# Design review: a nanobody against a Cypionkella gene transfer agent family protein

The starting design is a 113-residue nanobody (VHH) that sits on a gene transfer agent family protein from Cypionkella sp., mainly through CDR2. Nothing here has been assayed: the structures and all effects on binding are a model's predictions.

Target sequence: MPDKISHRGFFGTTDYTFCLTDEMLTELEHITGQGIGAIYATFIAGQFAADSLREIIRLGMIGGGASPEYSLRKVQAYATNRPLGELMALALNILDARWSGVADDAQLAEAAATGDLAAALQVPA

Starting design: DVQLVESGGGLVQPGGSLRLSCAASESTISKDIMAWYRQGPGEQRELVAVILQYGGLYYADSVKGRFTISRDNAKNMVYLLMSNLRPEDTAVYYCNRLWGEPWGQGTQVTVSS

A model of the two together, with the target as the first chain:
Amino acid sequence: MPDKISHRGFFGTTDYTFCLTDEMLTELEHITGQGIGAIYATFIAGQFAADSLREIIRLGMIGGGASPEYSLRKVQAYATNRPLGELMALALNILDARWSGVADDAQLAEAAATGDLAAALQVPA
Amino acid sequence: DVQLVESGGGLVQPGGSLRLSCAASESTISKDIMAWYRQGPGEQRELVAVILQYGGLYYADSVKGRFTISRDNAKNMVYLLMSNLRPEDTAVYYCNRLWGEPWGQGTQVTVSS
Repeated sequence: MPDKISHRGFFGTTDYTFCLTDEMLTELEHITGQGIGAIYATFIAGQFAADSLREIIRLGMIGGGASPEYSLRKVQAYATNRPLGELMALALNILDARWSGVADDAQLAEAAATGDLAAALQVPA
Repeated sequence: DVQLVESGGGLVQPGGSLRLSCAASESTISKDIMAWYRQGPGEQRELVAVILQYGGLYYADSVKGRFTISRDNAKNMVYLLMSNLRPEDTAVYYCNRLWGEPWGQGTQVTVSS
């Protein structure tokens, strides 16, 4: 699984790997009728359909290696008639992992060591 | 209980800069979607900037190009660097998880000549 674009997160009762592979992105765009850029922008802005939220989670599970049947059962159990707050955060993290990519621990440690964090903490007077 | 503490506000002249800080004392925020909000006198609280877990960014149109949200996961901190400040940026600024509750005390930013 391409872990550079995968999100690992809690859903229902355990952690799963979610990945919007190219195949899953194509399916998401088909289902929603929106391009991925619009989906990403509208989700960050909080202007999205509840069905789109559930589809991101479902397709993310499939792209992460779960079967379509298993993924649908989990979304039906834990993303239907449930509070949207935690589901919204999960869907955004799935989108963001694919959009931004996931830096590995070595890349983050190197960035900290090279002073990128120090530059971020400096404020021009 | 207070979990997030905002700081770094103050009085500044138009065109000036400030950096706000958001410290989490009781929970790790490194995997959370974090946001800055602001509330001006007599106004509703509005979303200003968002940083997603993997670095995705959002800014309100009124602050694009002037404000920068960032995080330091090693220090469990989120920042808002505000540049080219205007009187209309005067507000109490709040840090929170995106769409989260409860709210902290906030930090006052006043931009006046």

Numbering is sequential along each chain rather than following an antibody scheme. Mutated residues belong to the binder, and the residues they contact belong to the target. Both chains have a W99, so its owner is always stated.

The binder's CDR2 lies against the target helix carrying N93 and D96. Binder Y54 reaches across to H7 on a strand, while binder L52 and Y58 meet I44 on another helix. On either side, I33 in CDR1 and the binder's W99 in CDR3 both contact L92. This design is the first running best.

## Trial 1: Q53S, Y54G, G56H

In CDR2, Q53 hydrogen-bonds to N93, and the backbone of G56 bonds to D96 and S100. Y54 hydrogen-bonds to H7, packs against H7, N93, D96, A97 and V102, and bonds to D96 through its backbone. All told, the triple variant is predicted to bind far more weakly. It finds no reliable pose. Losing the tyrosine ring is a plausible cause, but the three mutations cannot be separated.

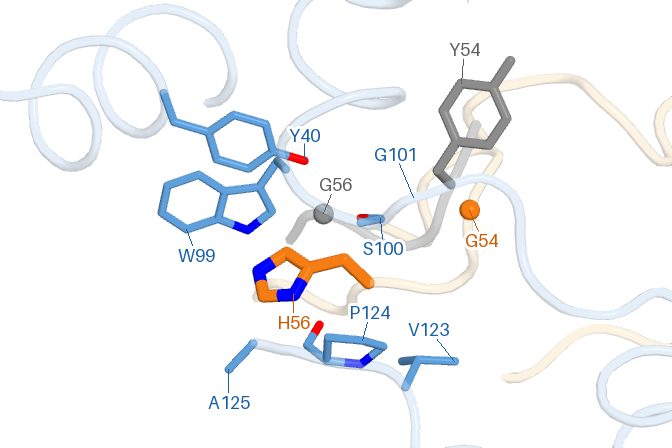
Y54G and G56H near target Y40, W99 and S100, with old side chains gray, new ones orange and target residues blue. Each close-up shows one of several predicted models, with close polar atoms joined by dashes; the text goes by what most predictions agree on, which may be fewer bonds.

## Trial 2: I33K, L52T, G55L

I33 in CDR1 rests on A89, L92 and N93. In CDR2, L52 contacts Y40, I44 and D96, and the G55 backbone bonds to D96. Judged against the running best, the variant's modelled hold is far looser. K33 forms a salt bridge with D96, T52 hydrogen-bonds to it, and L55 meets L121. However, the pose shifts, Y54 stops packing on H7, and both Y54 and G56 lose their backbone bonds to D96. The new polar partners may be displacing the loop from that aspartate.

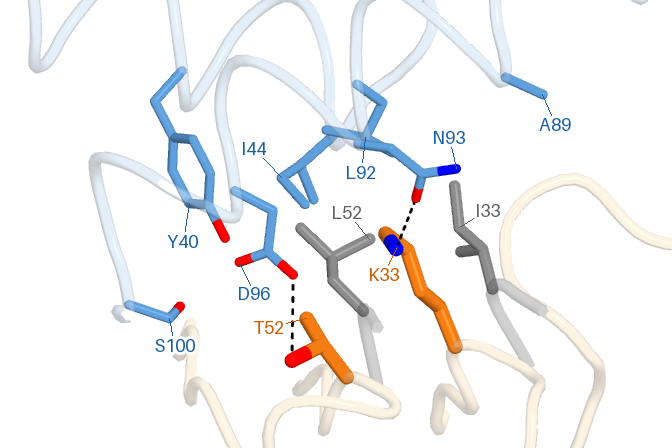
I33K and L52T beside target L92, N93 and D96.

## Trial 3: I33T, L52G, Q53V

Consider I33T, L52G and Q53V, which shrink the side chains lying against L92, I44 and N93, respectively. Predicted affinity rises, and this becomes the running best. T33 and G52 only graze the target, while V53 packs on N93 and bonds to D96 through its backbone. In the shifted pose, binder L98 gains I44 and L92, and the binder's W99 hydrogen-bonds to the I44 backbone. Less bulk may let CDR3 settle closer, though no single mutation can be credited.

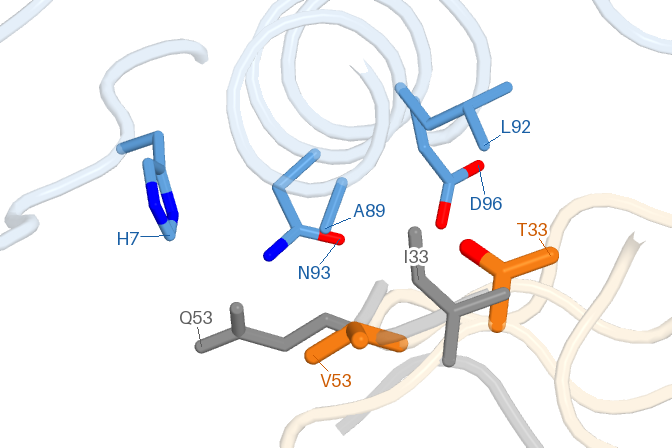
I33T and Q53V beside target L92, N93 and D96.

## Trial 4: Y54L, L98M, W99T

Y54 still bridges H7 and the D96 helix. In CDR3, L98 contacts I44 and L92, and the binder's W99 covers I44, A45, G46 and M88. Overall, the variant is expected to bind much more weakly. The model cannot place it with confidence. Removing a large aromatic from each end of the interface probably leaves too little to anchor it.

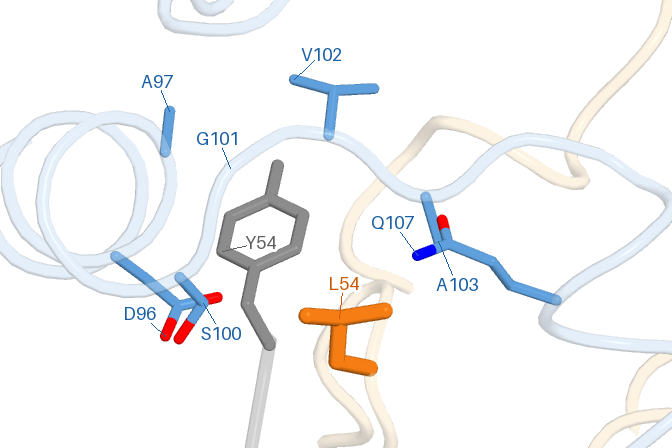
Y54L near target D96, A97 and V102.

## Trial 5: Y54W, G56R, Y58I

These CDR2 mutations alter the tyrosine at H7, the glycine bonded to D96 and S100, and the tyrosine on I44. Next to the running best, the computed hold is much looser. W54 keeps the H7 bond, R56 packs on Y40 and the target's W99, and I58 still meets I44. The pose moves, however, costing position 56 its bond to D96 and L98 its contact with L92. Added bulk may unseat the loop, but the responsible mutation is unclear.

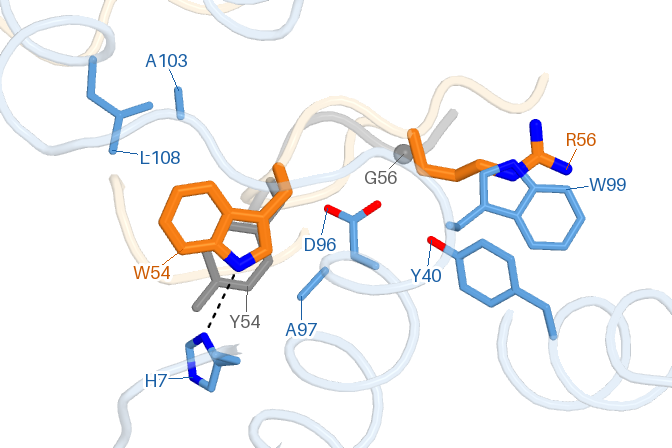
Y54W and G56R among target H7, Y40, D96 and W99.

## Trial 6: Y54R

Y54R alone replaces the ring between H7, A97 and V102 with a long, charged side chain. Predicted affinity falls sharply. No dependable pose emerges. Although D96 is nearby, the site seems to need a flat ring more than a positive charge.

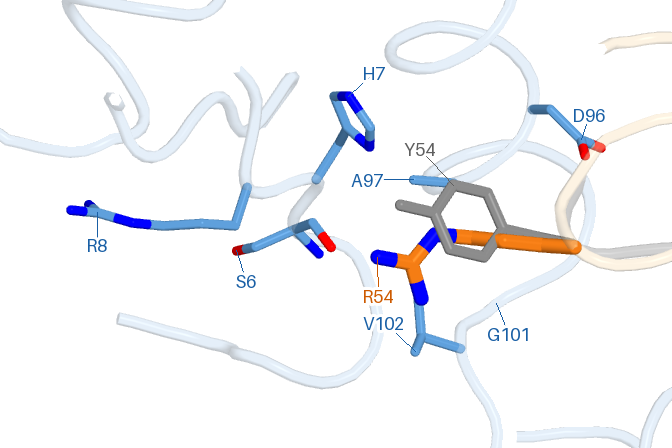
Y54R laid onto the earlier design's pose, near target H7, D96 and V102.

## Trial 7: Y54G, Y58Q

This pair removes the Y54 side chain from its site at H7 and puts an amide where Y58 meets I44. All told, the variant is predicted to bind far more weakly. G54 makes only a backbone bond with A103, while Q58 contacts Y40 and I44. The binder shifts, picking up A112 and L108 through its framework but losing the V53 bond to D96 and the G56 bond to S100. This suggests that the tyrosines, probably Y54 especially, keep CDR2 in register.

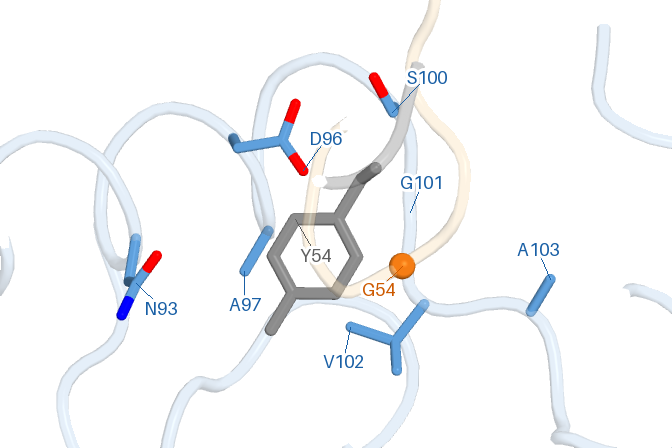
Y54G near target D96, A97 and A103.

## Trial 8: V50L

V50, at the start of CDR2, packs against I44, and leucine adds one carbon. Against the running best, the modelled hold is looser. L50 still touches I44, but L98 loses I44 and L92, and the binder's W99 loses its bond to the I44 backbone. The larger side chain likely crowds CDR3 away from the shared surface.

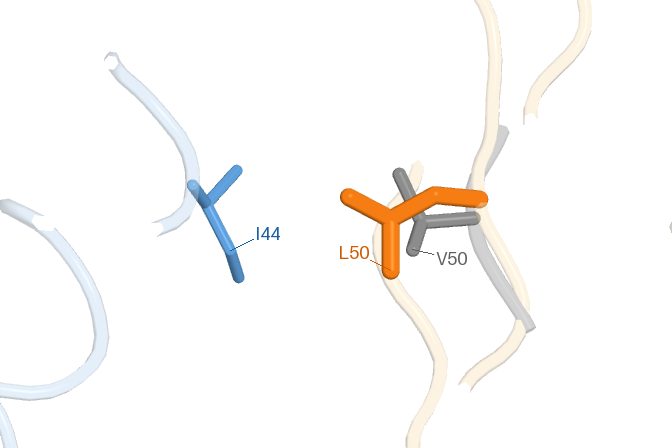
V50L beside target I44.

## Trial 9: Y54H

Consider Y54H, which offers a smaller, polar ring in place of the tyrosine at H7. Expected affinity is lowered. H54 keeps the bonds to H7 and D96 and most of the packing, but no longer reaches N93. The pose shifts and CDR3 loses L92 and A45, though binder R19 gains a salt bridge with D116. Histidine appears to be only a partial mimic of tyrosine.

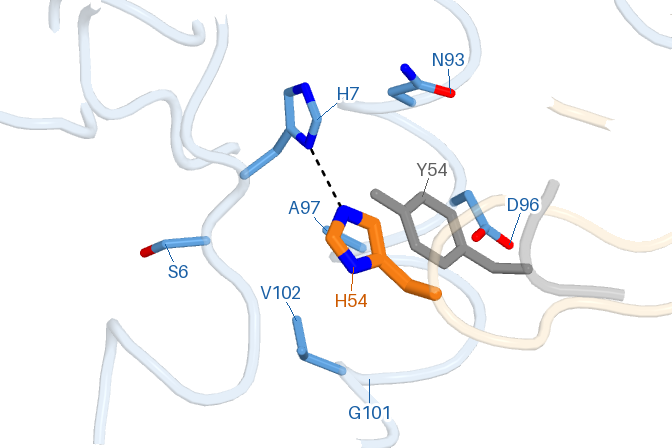
Y54H among target H7, N93, D96 and V102.

## Trial 10: Y54W

Y54W, this time alone, enlarges the ring that packs from H7 to V102. The variant is predicted to bind much more weakly. W54 retains the H7 and D96 bonds but stops packing on H7 and N93. As the pose shifts, the binder's W99 trades A45 for F43 and F48, and L98 leaves L92. The indole probably fits this site poorly, which could also account for trial 5.

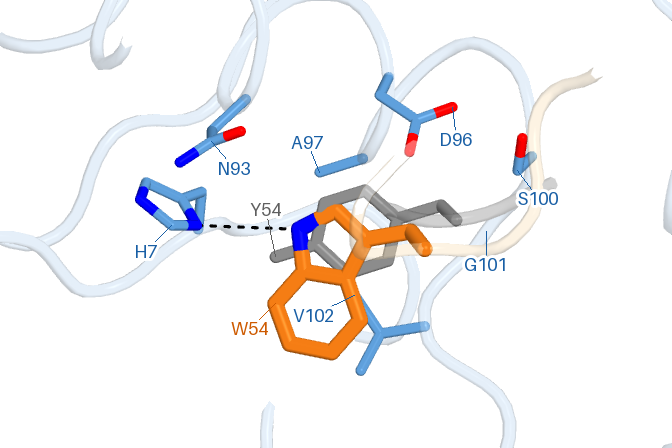
Y54W among target H7, D96, A97 and V102.

## Trial 11: G56F

G56 in CDR2 engages D96 and S100 through its backbone alone. Judged against the running best, the variant's computed hold is firmer, and G56F is carried forward. F56 preserves both bonds and adds packing on Y40, I44 and the target's W99. Covering this hydrophobic patch apparently outweighs the loss of two CDR3 contacts with I44, the L98 packing and the hydrogen bond from the binder's W99.

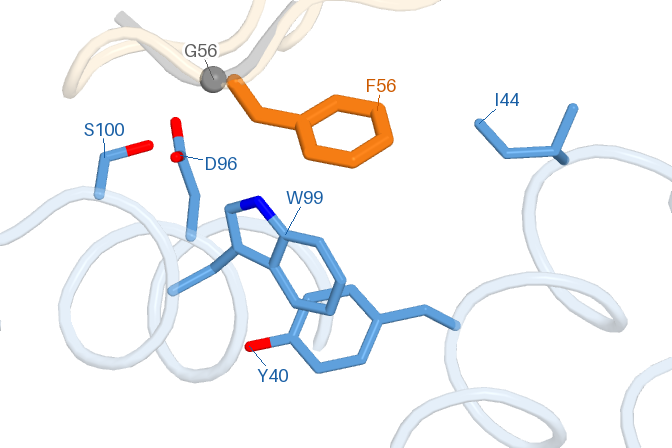
G56F beside target Y40, I44 and W99.

## Trial 12: D32Y, F56M

D32 in CDR1 has no steady contact, while F56 lies on Y40, I44 and the target's W99. With both mutated, predicted affinity is raised, making this the running best. Y32 hydrogen-bonds to E86 and packs on E86 and A89, and binder R97 gains a salt bridge with E86. M56 keeps the backbone bonds and the aromatic neighbours, exchanging I44 for packing on D96. Removing a negative charge near E86 plausibly helps, but neither mutation is tested alone on this design.

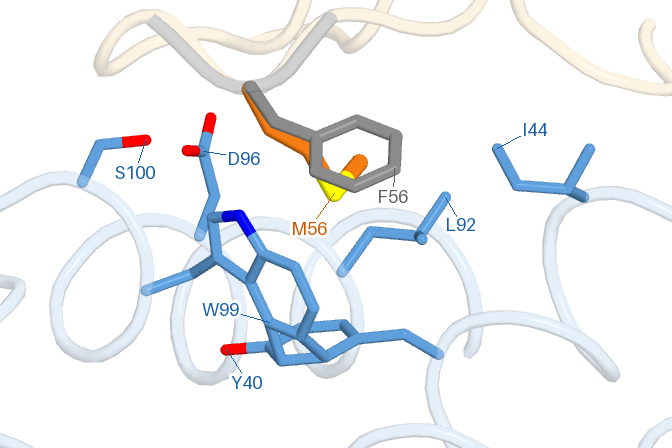
F56M beside target Y40, D96 and W99.

## Trial 13: K31R

K31 in CDR1 bonds to N93 through its backbone. On balance, the variant is predicted to bind about the same, so the running best stays. R31 makes the same bond, as expected of a contact that does not use the side chain.

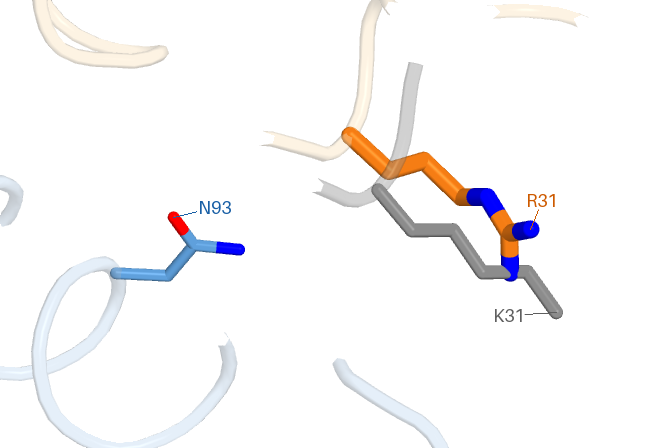
K31R beside target N93.

## Trial 14: Y54R, G55R

Two arginines replace Y54, with its bond to H7, and G55, which now only brushes D96 and S100. Compared with the running best, the modelled hold is far looser. In a shifted pose, R54 bonds to the backbones of K4, S6 and V102, and R55 forms a salt bridge with D105. The H7 and N93 contacts of position 54 are gone. As trial 6 suggests, arginine seems unable to replace the ring, even with new polar partners.

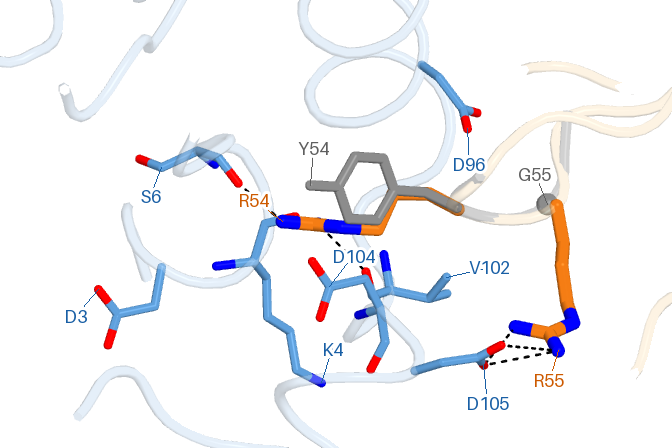
Y54R and G55R near target K4, S6, V102 and D105.

## Trial 15: V53Y

Consider V53Y, at the CDR2 residue that packs on N93 and bonds to D96 through its backbone. Predicted affinity is essentially unchanged, and valine stays. Y53 keeps the bond but loses the packing, while binder K31 and L57 gain hydrogen bonds to R8 and Y40, respectively. These changes may roughly cancel.

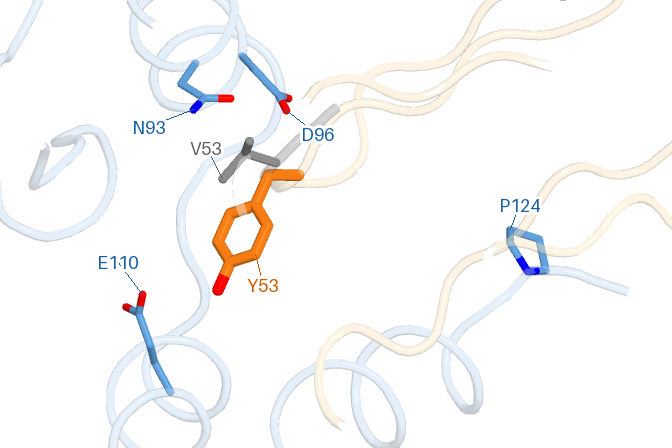
V53Y near target N93 and D96.

## Trial 16: L98P

L98 in CDR3 now makes only glancing contact with F43, M88 and L92. All told, the proline variant is expected to bind more weakly. P98 packs on L92, but the binder's W99 loses the bond it now makes to the F43 backbone. Binder Y32 also stops packing on E86, and V50 leaves I44. Proline's constrained backbone may misalign the neighbouring tryptophan.

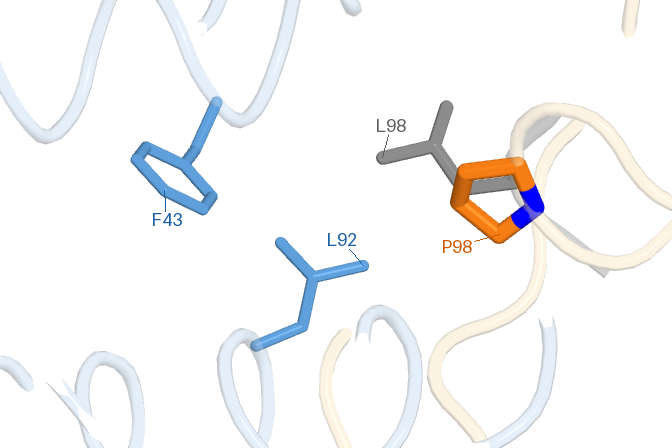
L98P beside target F43 and L92.

## Trial 17: Y58F, W99F

Y58 rests on I44, and the binder's W99 bonds to the F43 backbone while covering I44, A45, G46 and M88. Against the running best, the computed hold is looser. Both phenylalanines keep the packing partners, but F99 has no side-chain donor for F43. That missing bond is the likeliest cause, although the lost Y58 hydroxyl may contribute.

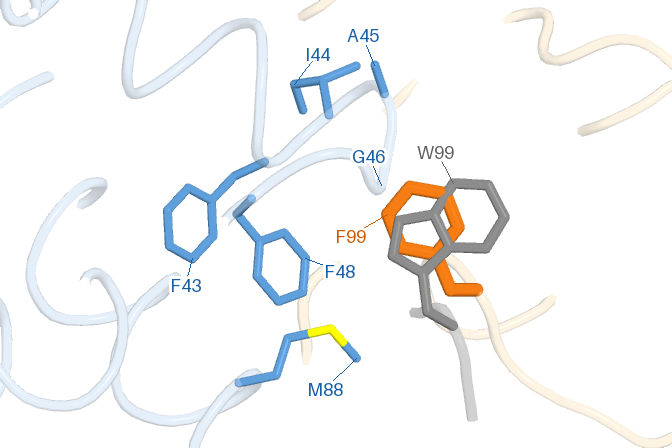
W99F among target F43, I44, G46 and M88.

## Trial 18: K31Q, L98V, W99Y

These mutations alter K31, bonded to N93 by its backbone, the lightly engaged L98, and the binder's W99, bonded to F43. Predicted affinity is lowered. Q31 keeps its bond and V98 packs on L92. Y99 bonds to the G46 backbone instead and retains G46 and M88, but loses I44 and A45. Tyrosine probably covers this surface less well than tryptophan, though its effect is not isolated.

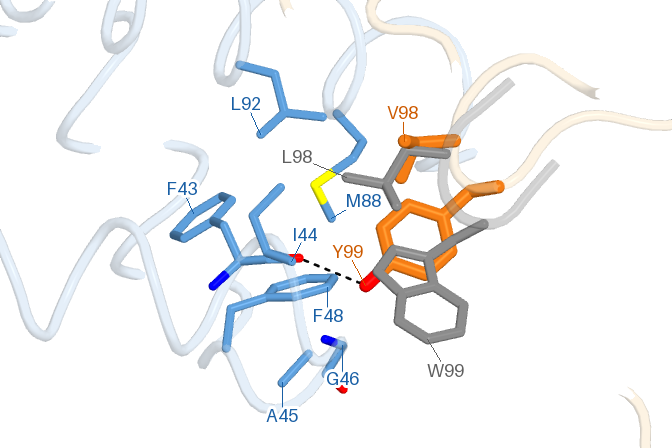
W99Y and L98V near target F43, G46, M88 and L92.

## The final design

The overall best comes from trial 12 and carries D32Y, I33T, L52G, Q53V and G56M. It has a confidently modelled interface and is predicted to bind far more strongly than the start.

Final sequence: DVQLVESGGGLVQPGGSLRLSCAASESTISKYTMAWYRQGPGEQRELVAVIGVYGMLYYADSVKGRFTISRDNAKNMVYLLMSNLRPEDTAVYYCNRLWGEPWGQGTQVTVSS

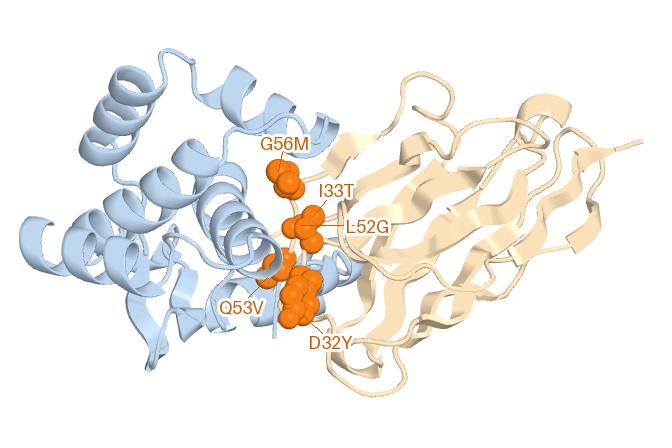
The final complex, with the target pale blue, the binder pale orange and side chains that differ from the start as orange spheres.

## What this target wants

The predictions favor a CDR2 whose backbone bonds to target D96 and S100, with tyrosine at binder position 54 reaching H7. Every variant replacing that tyrosine fares worse, including the single mutations to histidine, tryptophan and arginine. At binder position 56, they favor a hydrophobic side chain, phenylalanine or methionine, against target Y40 and W99.

The binder's W99 appears to anchor the other end, pairing broad packing with a bond to the target backbone, although it is only ever replaced alongside other mutations. Binder V50 and Y58 cover target I44, and binder Y32 and R97 supply a hydrogen bond and a positive charge for E86. Smaller residues at binder positions 33, 52 and 53 are favored as a set, though 53 also accepts tyrosine and 31 accepts arginine.

The predictions argue against leucine at binder position 50, proline at 98, and new salt bridges that come with a displaced CDR2. Added contacts look most useful when the existing anchors stay seated.